An isoleucine at the start of a helix, with a second isoleucine beside it and acidic residues a turn further on, marked this site on an LptE family protein from a Nitrospinota bacterium. A 73-residue minibinder was varied against it. All structures and binding outcomes here came from a prediction model, and none was measured.

Target: MARKLRAAFFLAVLFLAPSCGYRLAGQENRLPETIRTIYVSIFVNDTKEPNLELLVTNAIIEKFKHDGRLGVASAKDADSVLSGTIEKYSLEPLVYDAYNNAAKYRLRMRVKVKFEDKTGKGVLVEKSIASQWDYIVGASIIADEMSRVDAVNQASAYTGDKILGLLLEGF

Starting binder: VKSAEEMLRMFREDFGEAIRWVRRQYKEQARQLGISPEAMLERMEEHLPKFLARLLERYAKRWEQFVRERERR

Here is the predicted structure of the unmutated complex.
Amino acid sequence: MARKLRAAFFLAVLFLAPSCGYRLAGQENRLPETIRTIYVSIFVNDTKEPNLELLVTNAIIEKFKHDGRLGVASAKDADSVLSGTIEKYSLEPLVYDAYNNAAKYRLRMRVKVKFEDKTGKGVLVEKSIASQWDYIVGASIIADEMSRVDAVNQASAYTGDKILGLLLEGF
Amino acid sequence: VKSAEEMLRMFREDFGEAIRWVRRQYKEQARQLGISPEAMLERMEEHLPKFLARLLERYAKRWEQFVRERERR
């Protein structure tokens, strides 16, 4: 009796575990087989906020590195190019403290991206992506600046996820 | 914080740390993108006044809040 119950439980666990692994491991991308690498150029910053281009570009590169389906390569060696323009950046107060100072901001960005196939097909994707991230005003100058930079990184990571979806999964 | 002199010392220390933190961020971002030290310095010089102005504005508001709290006690 106990051996049969243990065997049934073990078999059930084996059934569940392989299913999760197999579904994740079998994913293919939608791009032509000739596109295996991507160069991410430094985005153009068309806003008045300094340093956005470095933050946004680096956060997007990290998303591509973490995903791994496209290798990040130099401009010379890559099969494709991702470029973009940061068109809008704003900080909107959401919550005020007892002294009528902002305590929470909503950060918004709009980035226009362009993906080009260098092996022959030209521009494959061109789209504007809006992102936002809320953050709490820090207690000190440096704490507040760190919170704002983190919000830029998070909004940029969202943009990177949307780009990956458009390129590799069609949505 | 007990005196104006103490407030000014705290300001100098906080602002100095903010500047050092910004320099570290620029260096790290430039390294990740392969930007030369010279190109990084040019980017810093171009936008540093705007960054400092923004930080000063935020600090002035923090200072004003602190003074109001001291006066209510």

The binder's two helices spanned two target patches, one around Ile141, Ile142 and Glu145, the other around Pro50, Leu54 and Asn58. Each candidate was built on the running best and compared with it.

The first candidate swapped Gln29 to Met in the first helix, and computed binding stayed about level. Gln had touched the target's Leu54 and Leu55 and hydrogen-bonded to its Asn58. Met lay against all three without those bonds, while binder Gln32 found new hydrogen bonds that may have compensated. The starting design stayed.

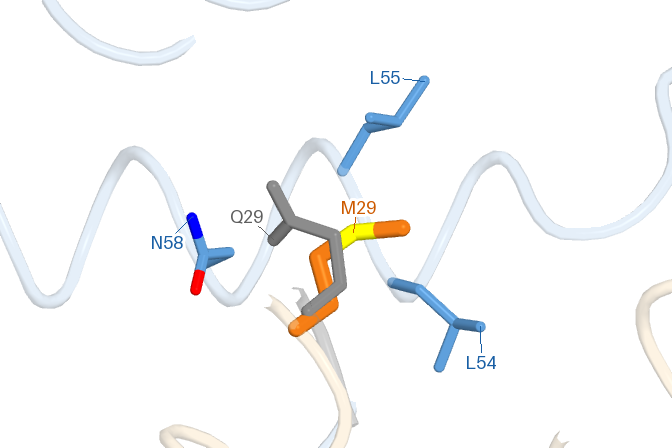
Gln29 to Met by target Leu54, Leu55 and Asn58, with the old side chain gray, the new one orange and target residues blue. These views use one predicted model apiece and draw its polar contacts as dashes; only those that persist from model to model count as bonds in the text.

Next came Tyr26 to Arg with Arg72 to Ser, a tie by the score. The tyrosine had rested on the target's Asn51 and Leu54, which Arg only grazed. Near the binder's tail, Ser72 settled against target Tyr99, and binder Asp14 gained backbone hydrogen bonds to the isoleucine pair. Gains and losses may have cancelled, and neither swap was kept.

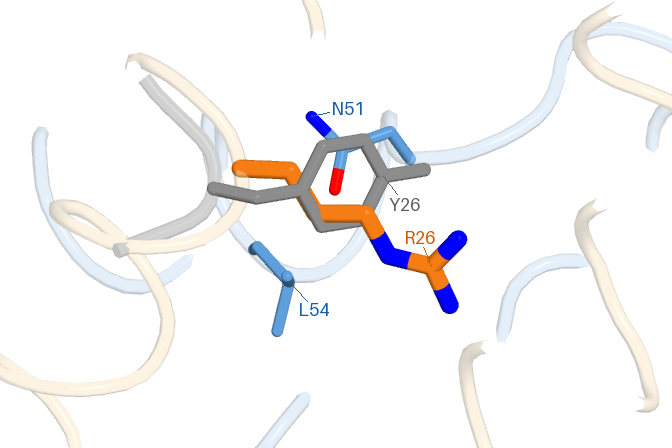
Tyr26 to Arg, with target Asn51 and Leu54.

Leu33 to Asn with Arg43 to His made the binder far less likely to bind, by the model, which could no longer place it reliably. Leu33, late in the first helix, had nestled among the target's Ile42, Leu54, Thr57 and Asn58. Arg43, in the second helix, had formed a salt bridge with target Glu53. Polar Asn presumably suited that greasy spot poorly, and His is shorter than Arg and mostly uncharged, so either could have been responsible.

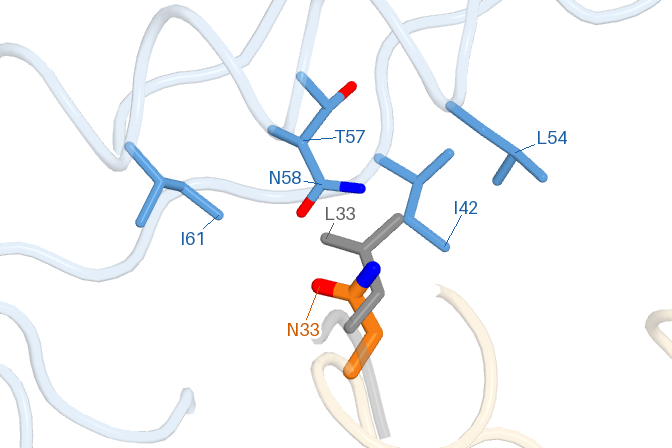
Leu33 to Asn, overlaid on the earlier design's pose, with target Ile42, Leu54, Thr57, Asn58 and Ile61.

Swapping Arg68 to Glu left the score essentially unchanged. Arg had only brushed the target's Tyr99, and Glu found no lasting partner. This position, late in the second helix, seemed too peripheral for a charge reversal to matter, and Arg stayed.

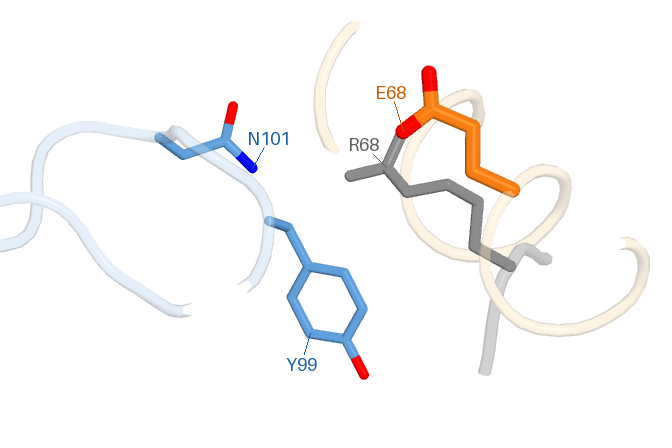
Arg68 to Glu, with target Tyr99 and Asn101.

With Glu17 to Ala and Arg54 to Lys, computed binding went up, and this candidate became the running best. Glu17 had made no stable contact, whereas Ala lightly touched the target's Ile142, and binder Phe51 now reached target Ile141. Lys54 lost the arginine's salt bridges to target Glu49 and Glu145 and remained near the like-charged Arg148, which hardly explained a gain. Removing an acid beside a hydrophobic patch may have helped, but neither swap was tried alone.

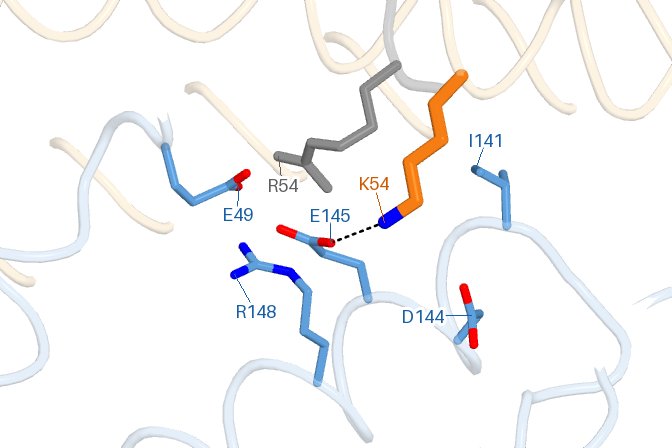
Arg54 to Lys, with target Glu49, Ile141, Asp144, Glu145 and Arg148.

The candidate carrying Ala17 to Gly and Leu33 to Ala was far inferior by the score, with no dependable binding position. Ala was probably too short to replace the leucine against the target's Leu54 and Asn58. Gly also tends to destabilize helices, so the loss could have come from either end.

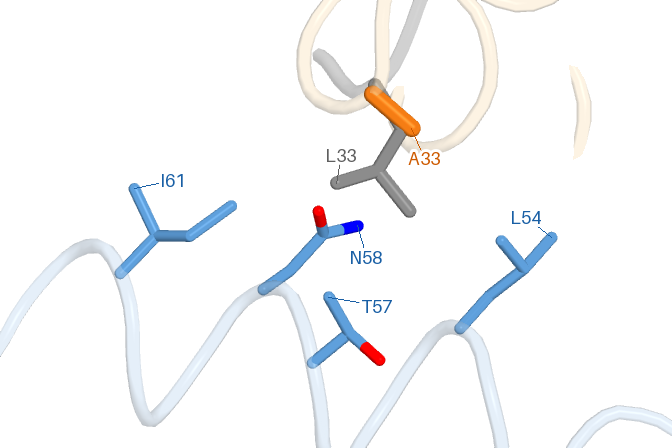
Leu33 to Ala, with target Leu54, Thr57, Asn58 and Ile61.

Asp14 to Glu together with Glu69 to Arg sent computed binding down. Neither original residue had a steady contact in the running best, while Glu14 reached the target's Ser140 and Ile141, and Arg69 its Tyr99. Elsewhere, binder Tyr26 and His47 lost interactions with target Asn51. The contacts did not clearly explain the drop, and both swaps were discarded.

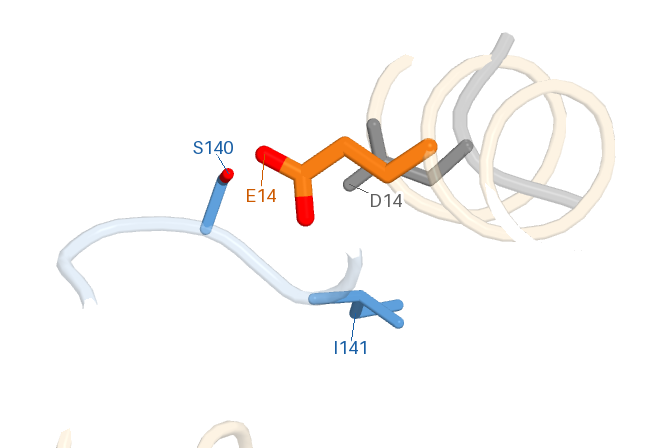
Asp14 to Glu, with target Ser140 and Ile141.

For Arg58 to Val with Gln65 to Tyr, both in the second helix, the model saw binding as about equally likely. Arg58 had hydrogen-bonded to the backbone of the target's Ala139, leaned on Ile141 and paired with Asp144. Val merely skimmed Ile141, and Tyr65 lost the glutamine's faint touch on target Tyr99. The arginine's polar network therefore looked dispensable, though the running best was unchanged.

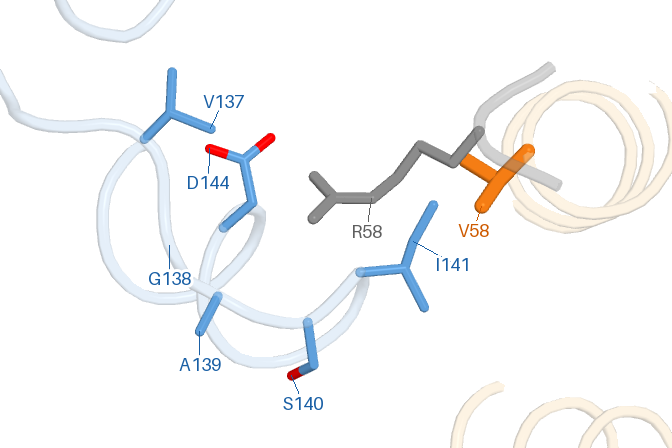
Arg58 to Val, with target Val137 through Ile141 and Asp144.

Computed binding fell steeply with Leu33 to Gly and Lys54 to Arg, and the model settled on no convincing complex. Gly left no side chain to cover the target's Leu54 and Asn58. Since Arg54 had been compatible with the starting complex, losing the leucine was the likelier cause, as in the other paired swaps at position 33.

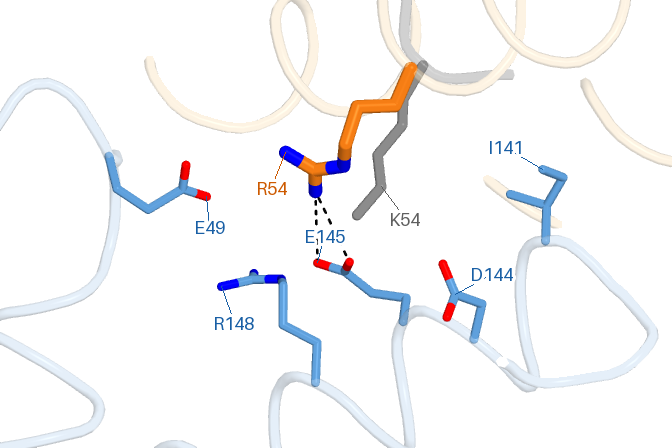
Lys54 to Arg, with target Glu49, Ile141, Asp144, Glu145 and Arg148.

Ile35 to Leu with Arg58 to Lys proved superior by the score, and both swaps were carried forward. In the loop between the binder's helices, Leu35 met the target's Ile42 and Leu54 just as Ile had. Lys58 gave up the arginine's hydrogen bond and salt bridge, and only glanced off target Ala139, Ser140 and Ile141. A better-fitting loop was conceivable, but the contacts offered no clear reason for the gain.

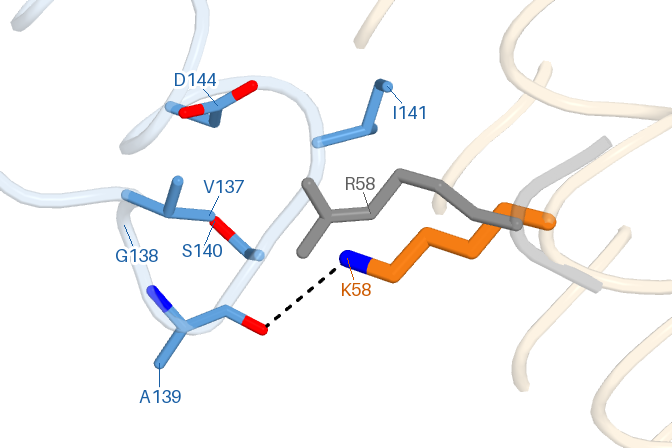
Arg58 to Lys, with target Val137 through Ile141 and Asp144.

Gly16 to Phe with Lys54 to Arg made no real difference to computed binding, and neither was kept. Position 16 stayed clear of the target with either residue. Lys54 by then formed a salt bridge with target Glu49, and Arg added one with Glu145, while binder Leu35 and Arg43 lost touch with target Leu54. Either basic residue seemed acceptable at binder position 54.

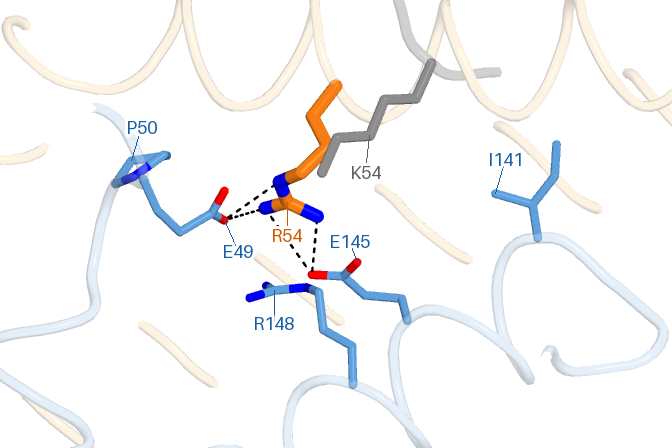
Lys54 to Arg, with target Glu49, Pro50, Ile141, Glu145 and Arg148.

On its own, Phe51 to Met left the binder less likely to bind, by the model. From the second helix, the ring had covered the target's Ile141, Ile142 and Glu145, whereas Met reached only Glu145. A new salt bridge from binder Lys54 to that glutamate did not make up the difference. A broad, rigid ring apparently suited this space better than a flexible chain, so Phe stayed.

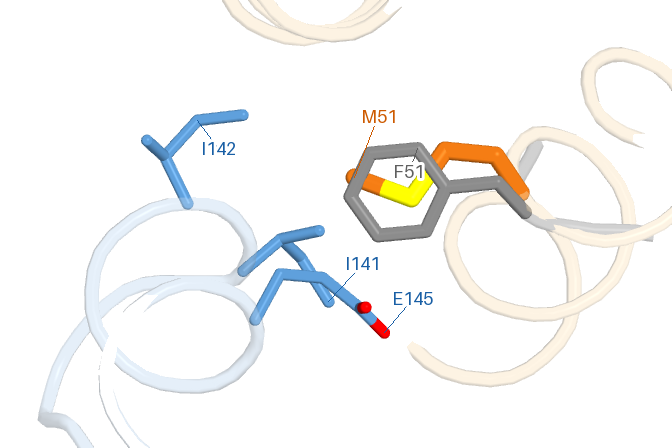
Phe51 to Met, with target Ile141, Ile142 and Glu145.

Trp21 to Gln with His47 to Asp was inferior by the score. The tryptophan, in the first helix, had spread across the target's Ile142, Glu145, Met146 and Val149, while Gln scarcely reached Ile142. Asp47 kept contact with target Pro50 and hydrogen-bonded to the Asn51 backbone, but put a negative charge near Glu53. Lost hydrophobic cover and charge repulsion were both plausible costs, and the pair was dropped.

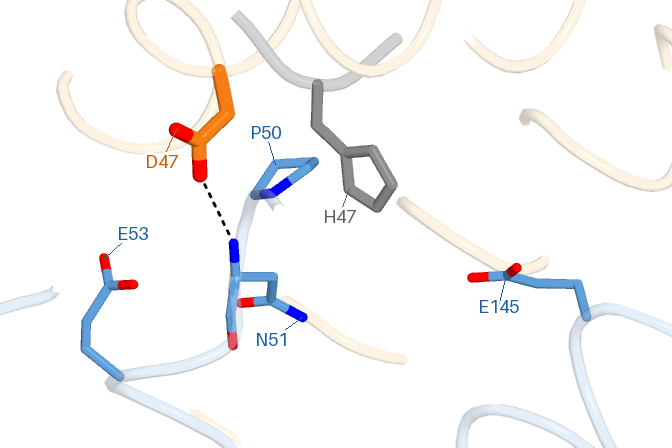
His47 to Asp, with target Pro50, Asn51, Glu53 and Glu145.

The single swap Phe11 to Leu raised computed binding and gave a new running best. Phe, early in the first helix, had made no consistent target contact, and Leu only just reached target Ile141. Nearby, however, binder Asp14 now met target Ser140 and hydrogen-bonded to the backbone of Ile141 and Ile142. An aspartate suits the free backbone amides at the start of a helix, and the smaller Leu may have let it settle there. Those bonds had also appeared in tied candidates, so they were probably only part of the explanation.

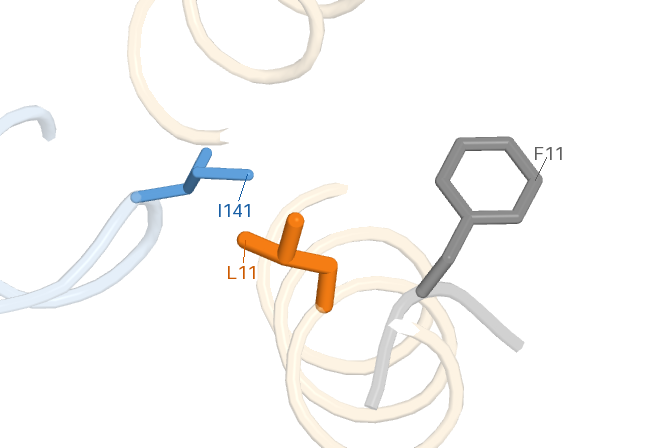
Phe11 to Leu, with target Ile141.

Val22 to Phe scored about the same as the running best. Val had touched the target's Glu145, and the larger ring met Asn51 instead, while binder Ala18 and Phe51 lost contact with target Ile141 and Pro50, respectively. The extra bulk seemed only to trade contacts, so Val remained.

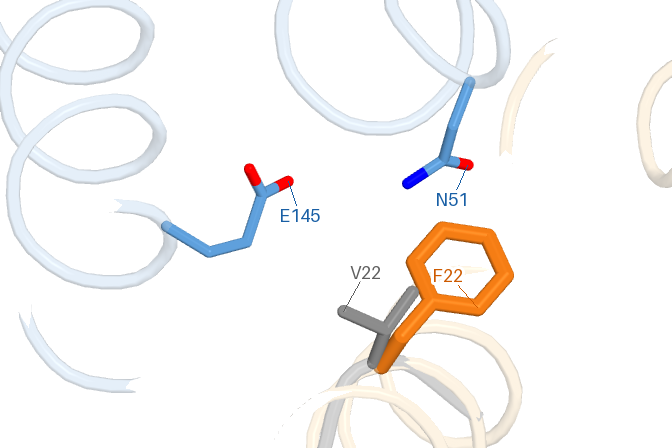
Val22 to Phe, with target Asn51 and Glu145.

With His47 to Ala and Gln65 to Lys, computed binding dropped sharply. Ala still touched the target's Pro50, but Lys65 lost the glutamine's contact with target Asn101. The binder also shifted, and its Asp14 lost its hold on target Ser140 and Ile141. The histidine's bulk may have helped seat the second helix, though the two swaps could not be separated.

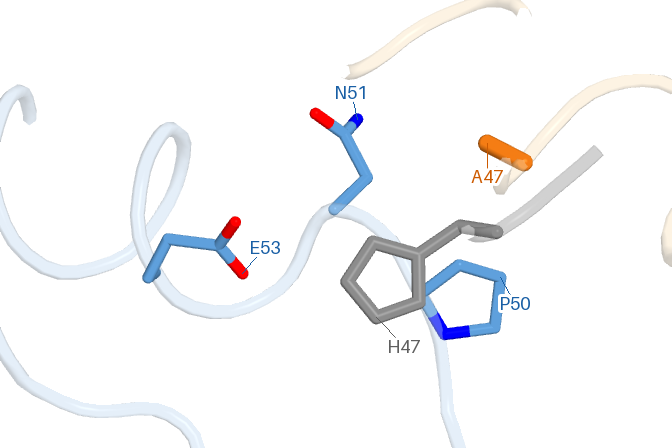
His47 to Ala, with target Pro50, Asn51 and Glu53.

The best design overall was the candidate that introduced Phe11 to Leu, which also carried Glu17 to Ala, Ile35 to Leu, Arg54 to Lys and Arg58 to Lys. It was far superior to the start by the score, and its interface was predicted with confidence.

Final binder: VKSAEEMLRMLREDFGAAIRWVRRQYKEQARQLGLSPEAMLERMEEHLPKFLAKLLEKYAKRWEQFVRERERR

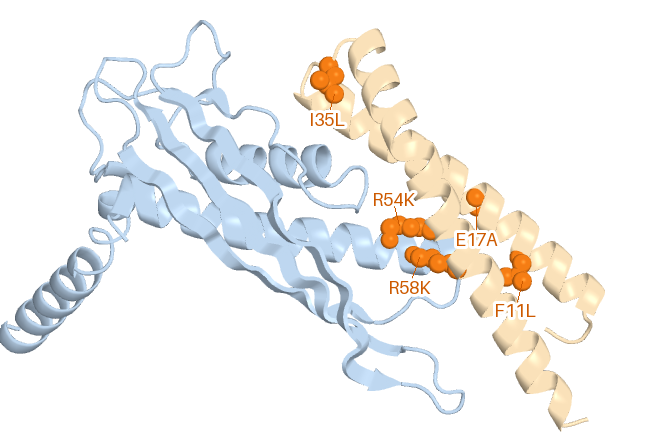
The whole final complex, with the target pale blue, the binder pale orange and side chains that differ from the start as orange spheres.

For this target, the predictions favored hydrophobic cover on both patches. That meant a leucine at binder position 33 against the target's Ile42, Leu54, Thr57 and Asn58, and a large aromatic at 21 over its Ile142, Met146 and Val149, although both were tested only in paired swaps. Single swaps favored Leu over Phe at binder position 11 and Phe over Met at 51, even though that ring's final contact was with target Pro50.

Around this core, the favored binder had Asp14 at the backbone of the target's isoleucine pair, His47 against target Pro50, and basic residues at 43, 54 and 58 facing the target's Glu53, Glu49 and Asp144, respectively. Binder positions 22, 29 and 68 tolerated the alternatives tried. The predictions argued against small or polar residues at 33 and, more tentatively, against shrinking Trp21 or replacing His47 with a small or acidic side chain. Extra salt bridges did not reliably raise computed binding.